# Designing a nanobody against a bacterial corrinoid adenosyltransferase

Target sequence: MRLVKVYTKTGDKGTTGLADGSRVSKDDLRLESYGTIDELNSIIGICRQNINTIPAKEQKLLDSWLIAIQNDLFNLGSDLATPLSARWDNMITISEIDVKQLEKIIDYCQNQLPPLHEFVLPGGTLLNSYLHLARTVCRRAERLTVTLSKEKEINLNIIPFINRLSDLLFILSRWVQIIINKNEVTWNKNRGVRELNNISD

Starting nanobody, numbered sequentially along the chain: QVQLQESGGGLVQPGGSLRLSCAASGFTSRIREERWYRQAPGEEREFVAFIILSIGRTNYADSVKGRFTISRDNGKNTLYLQMNSLKPEDTAVYFCVAYDSNQKRSWGQGTQVTVSS

Predicted structure:
Amino acid sequence: MRLVKVYTKTGDKGTTGLADGSRVSKDDLRLESYGTIDELNSIIGICRQNINTIPAKEQKLLDSWLIAIQNDLFNLGSDLATPLSARWDNMITISEIDVKQLEKIIDYCQNQLPPLHEFVLPGGTLLNSYLHLARTVCRRAERLTVTLSKEKEINLNIIPFINRLSDLLFILSRWVQIIINKNEVTWNKNRGVRELNNISD
Amino acid sequence: QVQLQESGGGLVQPGGSLRLSCAASGFTSRIREERWYRQAPGEEREFVAFIILSIGRTNYADSVKGRFTISRDNGKNTLYLQMNSLKPEDTAVYFCVAYDSNQKRSWGQGTQVTVSS
Repeated sequence: MRLVKVYTKTGDKGTTGLADGSRVSKDDLRLESYGTIDELNSIIGICRQNINTIPAKEQKLLDSWLIAIQNDLFNLGSDLATPLSARWDNMITISEIDVKQLEKIIDYCQNQLPPLHEFVLPGGTLLNSYLHLARTVCRRAERLTVTLSKEKEINLNIIPFINRLSDLLFILSRWVQIIINKNEVTWNKNRGVRELNNISD
Repeated sequence: QVQLQESGGGLVQPGGSLRLSCAASGFTSRIREERWYRQAPGEEREFVAFIILSIGRTNYADSVKGRFTISRDNGKNTLYLQMNSLKPEDTAVYFCVAYDSNQKRSWGQGTQVTVSS
């Protein structure tokens, strides 16, 4: 694949080209949806830069899962940017198989986790924190994509994929802590700012 | 092929309720998503609600949120729309739509809902 020019003058007029050559406003729901998917992909890239905090065997597993997810997100973004009527031969699209693969990874990780009886807070390691950030951006991408699907026909597998990916990112945030024997940080309603006394007069 | 048959429409007073049904037959195992649309005379067809079967996700048009509930009985292959607190603006022909695994859609014939005093 050749890199395309990163700068075009057509985008400067507040419009950007869709894959079918049509011109729409930058506030278009398609643009917002795939832009949020691109943001999510960048955050997953940050997660991959922080995998060195877990054992080497699990590093290989996690990185292989995240790079595959990044490739799926690129294909998903292209799919969102392409109206169904403008699809071309051999276009890579999200399928039911991709959703099933996310479920398999969820199951593998979940079998290693203790039950969770409290809400968790992001934190403990950078990897945990960025996986939680990815989860929240993934949920925003889902909401934007749902809104788009009311207005435009989209690939039926995109919303199920994004939905399962948010579940996977949550499970991964827990999994990466457990495999290093680090407790998850849990919510405590009685530890808000009103309970602080570490500022002297 | 998937065939869809709506029922449950009728005349109702403002503030009243109706429950629409959409029975699916044929290749129903291929259905992945179902929707309700409505069309008032002289208007374009308007989205009402959807359900994604694989994840149970539902969503609604803003004009019906809190009043309408979409649901599905998978054993009967029947889609429902519970419509509460009906307004004259809800008067329309209501259509169900099924999308299969190949993203082909099948439409029902429609059922009339009339809300008037």

All structures and effects on binding described here come from computer prediction, not from experiment.

## Round 1

Problem: How does the starting binder respond to Asn59Glu/Ser101Asp?

Solution: Predicted binding is much stronger, and this design becomes the reference for the next swaps. In CDR2, Glu59 still rests against the target's Val146 and Lys150, but a salt bridge to Lys150 replaces the hydrogen bond. In CDR3, Asp101 brings a like charge near target Glu96, which serine only grazed. The binder also gains a salt bridge from Arg30 to Glu96 and a hydrogen bond from Arg32 to Asn157. Pairing with Lys150 plausibly helps, though neither swap is tested alone.

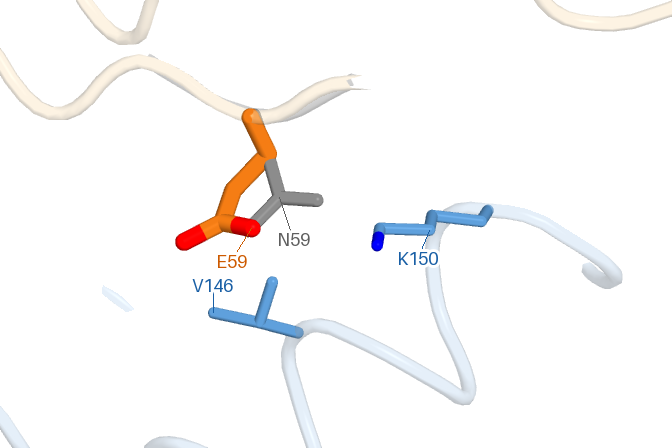
Asn59Glu beside target Val146 and Lys150, with the old side chain gray, the new one orange and target residues blue. The close-ups each come from a single predicted structure, whose polar contacts are dashed; some don't hold up in repeat predictions, and the text doesn't count them.

## Round 2

Problem: What does Arg32Met/Gln103His do to the reference?

Solution: It weakens predicted binding, so the reference stands. In CDR1, Arg32 gives up its hydrogen bond to target Asn157, and methionine lies against Glu96 instead. In CDR3, His103 retains glutamine's contacts with target Asn155 but loses both the packing on Leu156 and the hydrogen bond to its backbone. Either loss could be responsible.

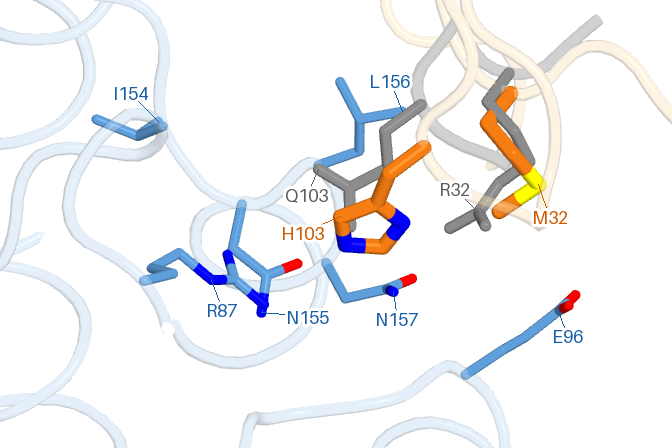
Arg32Met/Gln103His with target Glu96 and Ile154 through Asn157.

## Round 3

Problem: How does Ile55Val/Asp100Asn fare?

Solution: Predicted binding is far weaker, with no reliable model of the complex, and the pair is dropped. In the reference, CDR2's Ile55 sits against target Pro160 and Asn163, while CDR3's Asp100 only brushes Leu156. Valine may be too short to fill the space, or the lost charge may unsettle CDR3.

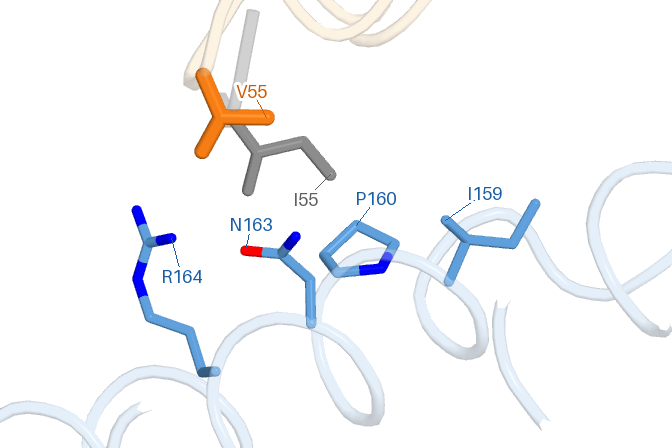
Ile55Val on the reference pose, near target Pro160 and Asn163.

## Round 4

Problem: What follows from the single swap Ile52Leu?

Solution: Much weaker predicted binding follows, and isoleucine stays. Ile52, in CDR2, makes a hydrophobic contact with target Ile159, whereas the leucine variant has no dependable placement. The two side chains are equal in size but branch at different carbons, which suggests that shape matters here, for the contact or for the loop itself.

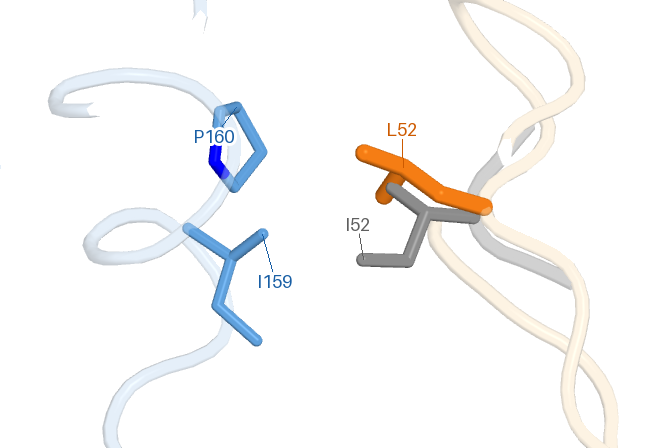
Ile52Leu on the reference pose, beside target Ile159 and Pro160.

## Round 5

Problem: What is the effect of Ser54Asp?

Solution: Predicted binding is about the same, and the reference is retained. CDR2's Ser54 makes only glancing contact with target Pro160 and Arg164. Aspartate settles against Pro160 but also approaches the negatively charged Glu96, so added packing and repulsion may roughly cancel.

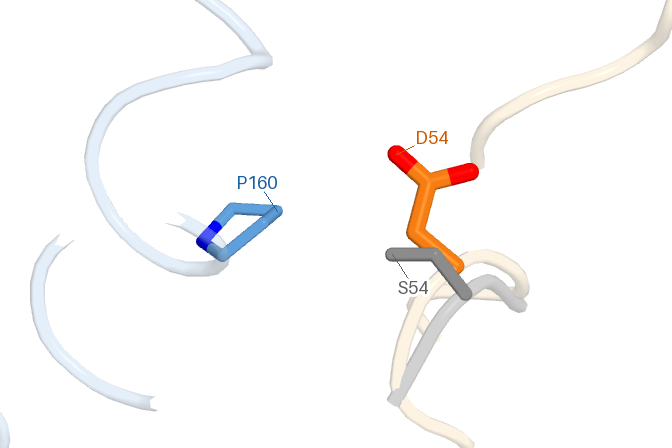
Ser54Asp next to target Pro160.

## Round 6

Problem: How does Glu33Met/Phe50Asn compare with the reference?

Solution: Its predicted binding is far weaker, and it is set aside. CDR1's Glu33 leans on target Leu156, and CDR2's Phe50 lightly touches Val146, Ser149 and Lys150. The variant cannot be placed with confidence. Those modest contacts hardly explain so large a drop, although either residue might also support the binder's own loops.

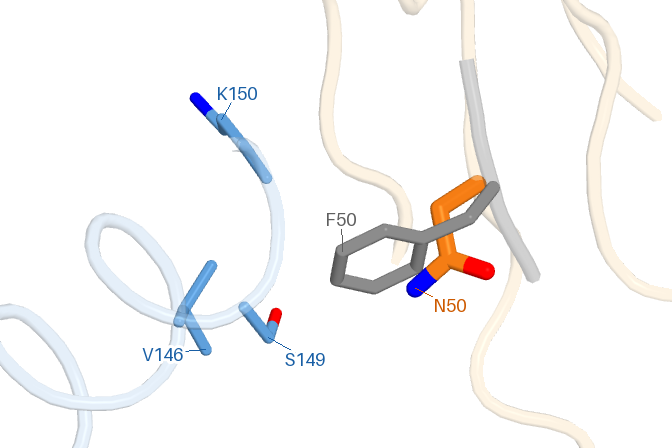
Phe50Asn on the reference pose, facing target Val146, Ser149 and Lys150.

## Round 7

Problem: What happens with Ser54Tyr/Asp101Ser?

Solution: Predicted binding becomes much weaker, no trustworthy complex emerges, and neither swap is kept. Serine at binder position 101 removes a like charge near target Glu96 and was compatible with the starting complex. Suspicion therefore leans toward the rigid tyrosine ring, which may fit poorly where Ser54 skims Pro160 and Arg164, but this remains an inference.

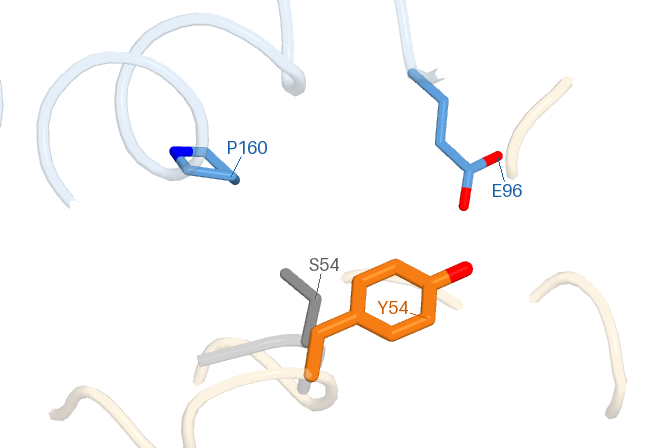
Ser54Tyr on the reference pose, with target Glu96 and Pro160.

## Round 8

Problem: What does Arg35Tyr alone do?

Solution: The variant is predicted to bind far more weakly and is discarded. Arg35, in CDR1, donates a hydrogen bond to the backbone of target Ser149, and with tyrosine the binder's position becomes uncertain. Arginine's flexible reach and multiple donor groups suit a backbone carbonyl, and a stiff ring probably cannot reproduce that geometry.

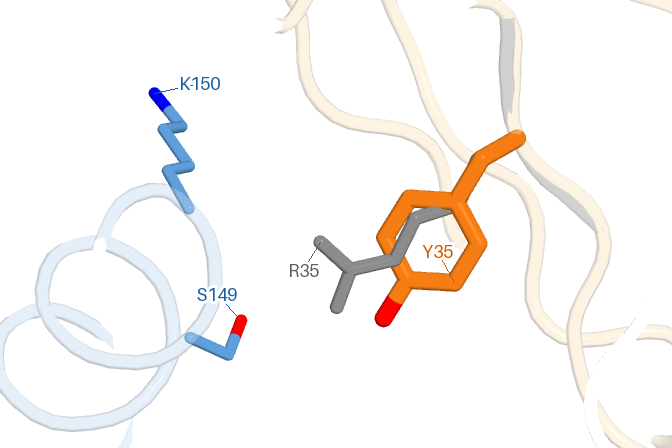
Arg35Tyr on the reference pose, near target Ser149 and Lys150.

## Round 9

Problem: Where does Ile52Lys/Ser54Lys leave the design?

Solution: Predicted binding is much weaker, without a credible pose, so the reference holds. Lys52 puts a charge where isoleucine met the target's hydrophobic Ile159, a likely liability given the result with leucine. Lys54 replaces a serine that scarcely touches the target, and its own effect cannot be separated out.

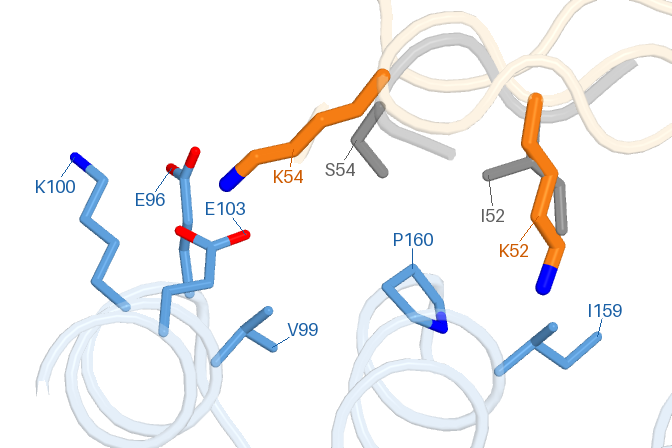
Ile52Lys/Ser54Lys on the reference pose, with target Glu96, Glu103, Ile159 and Pro160.

## Round 10

Problem: How does the binder take Ile55Leu/Gln103Phe?

Solution: Far weaker binding is predicted, the complex is poorly defined, and the swaps are abandoned. Phenylalanine's side chain cannot supply the hydrogen bonds that Gln103 makes to target Asn155 and the Leu156 backbone. Leucine also reshapes the side chain lying on Pro160 and Asn163. Either or both could cause the decline.

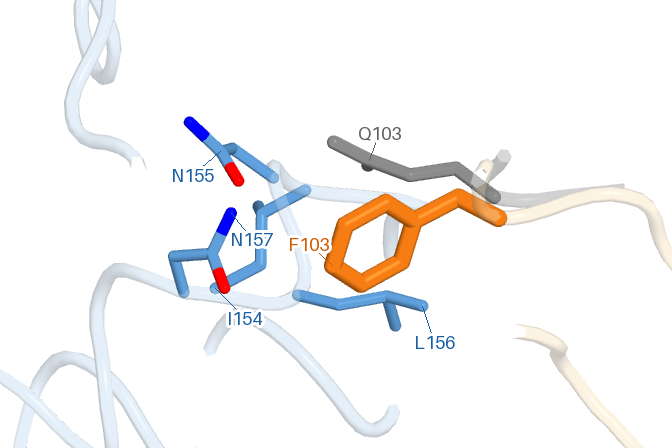
Gln103Phe on the reference pose, alongside target Ile154 through Asn157.

## Round 11

Problem: What comes of Gly56Asp/Asp101Lys?

Solution: Predicted binding is stronger, and this becomes the new reference. Binder position 56, in CDR2, has no consistent target contact before or after. Lys101 only grazes target Glu96, but it removes aspartate's like charge from that neighborhood. Relieved repulsion is a reasonable explanation, though a contribution from Asp56 cannot be excluded. The gain comes despite losing the binder's Arg30 salt bridge to Glu96 and Arg32 hydrogen bond to Asn157.

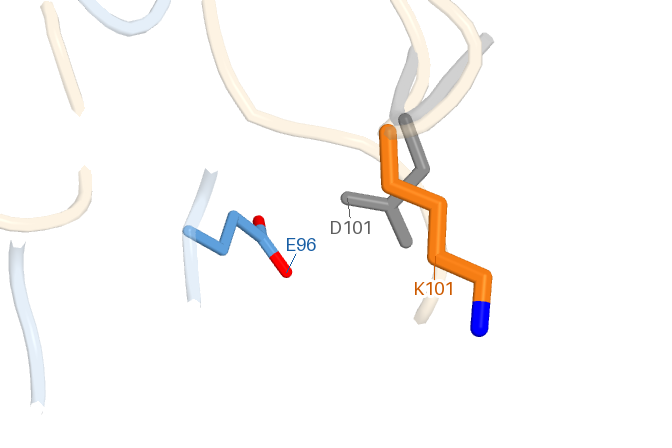
Asp101Lys near target Glu96.

## Round 12

Problem: How does Ile52Met/Arg105Lys measure up?

Solution: Predicted binding is weaker, leaving the reference unchanged. Met52 keeps the contact with target Ile159 and extends to Pro160, while Lys105 in CDR3 preserves arginine's salt bridge with Glu153. These contacts do not account for the decline, and they show that touching more residues need not improve a design.

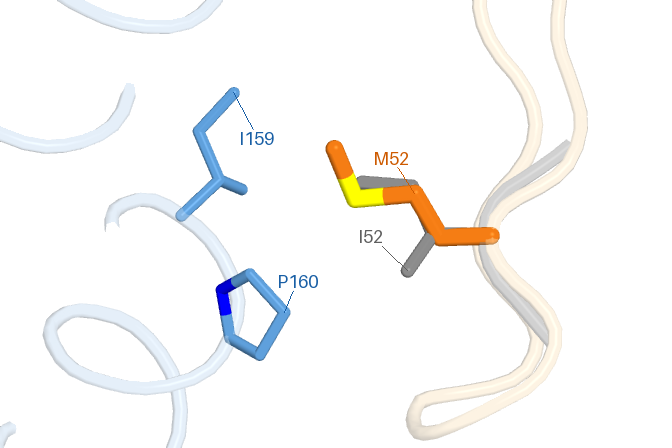
Ile52Met against target Ile159 and Pro160.

## Round 13

Problem: What does Ser54Arg change?

Solution: It makes predicted binding stronger and is carried into the reference. Binder residue 54 keeps its backbone hydrogen bond to target Arg164. The long arginine side chain now also lies along Val99 and Lys100 and forms a salt bridge with Glu103, all helical target residues. These additions apparently outweigh the like charge of nearby Arg164. Meanwhile, the binder's Gln103 trades its hydrogen bond to Asn155 for one to the Ile154 backbone.

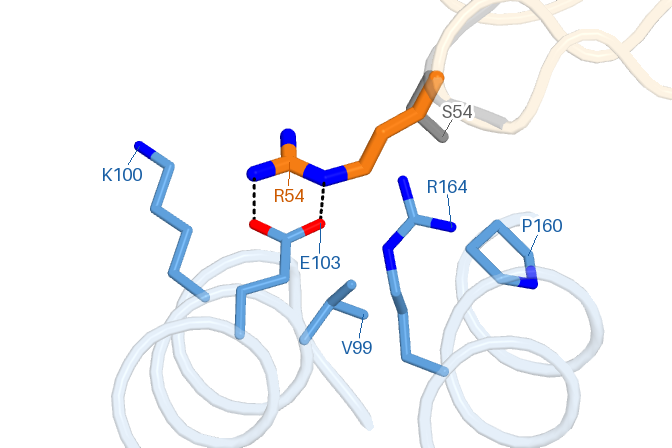
Ser54Arg among target Val99, Lys100, Glu103, Pro160 and Arg164.

## Round 14

Problem: What results from Glu59Asn/Gln103Asn?

Solution: Predicted binding is much weaker, and the pair is not adopted. Asn59 makes only a hydrogen bond to target Lys150, losing the salt bridge and packing there. The shorter Asn103 holds on to Leu156 but no longer reaches Asn155 or the Ile154 backbone. The binder's Tyr99 also leaves Glu153. New packing of binder Phe50 on Val146 and Ile55 on Arg164 evidently does not compensate. The result agrees with Round 1 in suggesting value for Glu59, again without isolating it.

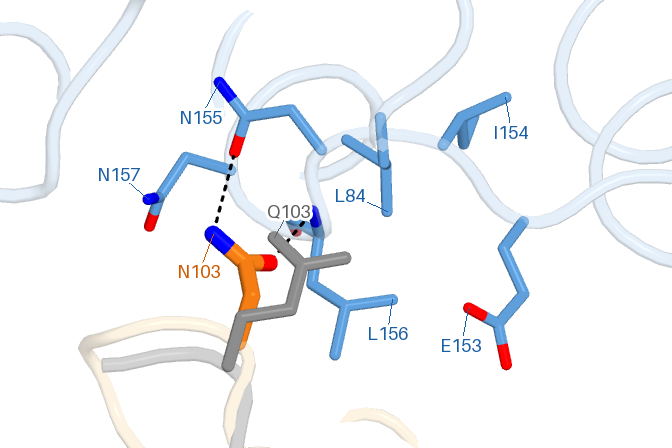
Gln103Asn with target Leu84 and Glu153 through Asn157.

## Round 15

Problem: How does Glu34Met/Lys101Asp perform?

Solution: Predicted binding turns far weaker, with no convincing arrangement of the two proteins, so the reference remains. Aspartate at binder position 101 would restore a negative charge near target Glu96, yet earlier references tolerated it. CDR1's Glu34 has no persistent target contact, so any effect of replacing it may be indirect. The contacts leave the size of this drop unexplained.

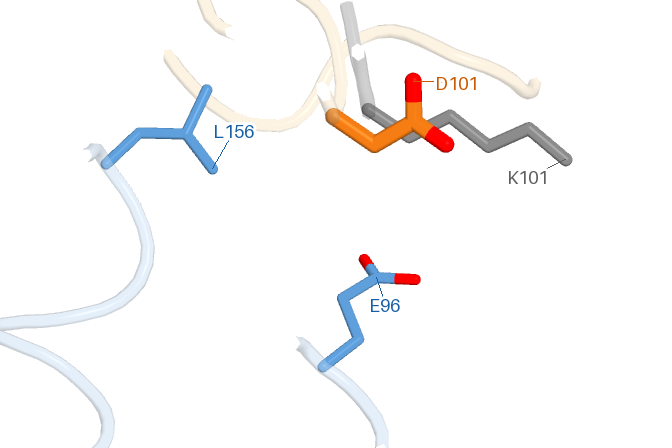
Lys101Asp on the reference pose, with target Glu96 and Leu156.

## Round 16

Problem: What is the outcome of Arg57Glu/Arg105Lys?

Solution: Weaker binding is predicted, and the reference is kept. In CDR2, Glu57 replaces a salt bridge to target Glu142 with a like-charge encounter, although it gains a hydrogen bond to Asn163. Lys105 still pairs with Glu153. Elsewhere, binder Phe50 gains packing on Val146 and Tyr99 loses it on Glu153. The charge reversal is a natural suspect, but Arg105Lys also appears in the weaker design of Round 12 and may contribute.

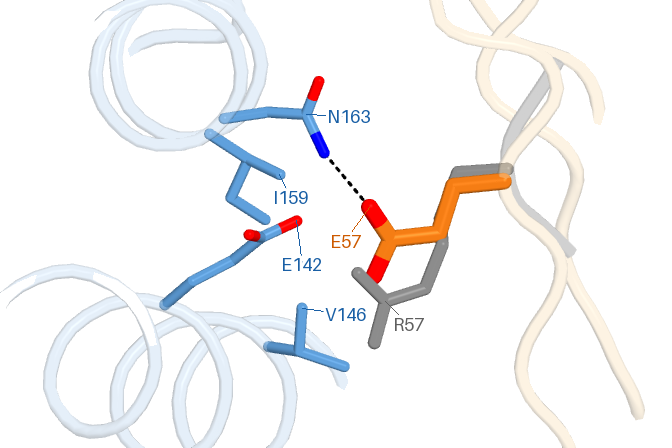
Arg57Glu with target Glu142, Val146, Ile159 and Asn163.

## The best design and its lessons

The best design comes from Round 13 and carries Ser54Arg/Gly56Asp/Asn59Glu/Ser101Lys. Its modelled interface is confident, and its predicted binding is far stronger than the starting nanobody's.

Final sequence: QVQLQESGGGLVQPGGSLRLSCAASGFTSRIREERWYRQAPGEEREFVAFIILRIDRTEYADSVKGRFTISRDNGKNTLYLQMNSLKPEDTAVYFCVAYDKNQKRSWGQGTQVTVSS

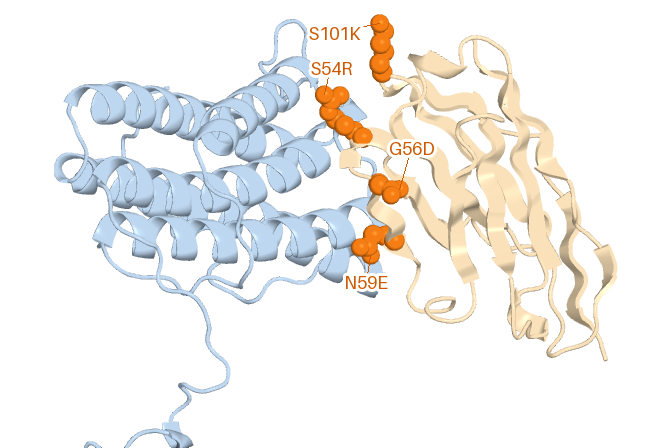
The whole final complex, with the target pale blue, the binder pale orange and side chains that differ from the start as orange spheres.

The predictions favor a binder that matches the target's scattered charges. Binder Arg32, Arg54, Arg57 and Arg105 pair with target Glu96, Glu103, Glu142 and Glu153 respectively, while binder Glu59 meets target Lys150. Arg54 has the clearest support, since it improves the design on its own. Lysine at binder position 101, near Glu96, is favored only as part of a pair with Asp56.

Shape appears to matter on the target's helical patch around Ile159, Pro160 and Asn163. The predictions favor isoleucine at binder position 52, where even leucine is poorly tolerated, and more tentatively at 55. They also favor long hydrogen-bond donors that reach the target's backbone: Arg35 for Ser149, and Gln103 for the loop from Ile154 to Leu156.

By these predictions, the changes to avoid are reshaping the two isoleucines, putting tyrosine at binder position 35, shortening Gln103 or giving it a ring, and placing an acid opposite target Glu142. Apart from Ile52Leu and Arg35Tyr, these cautions rest on paired swaps and are less certain.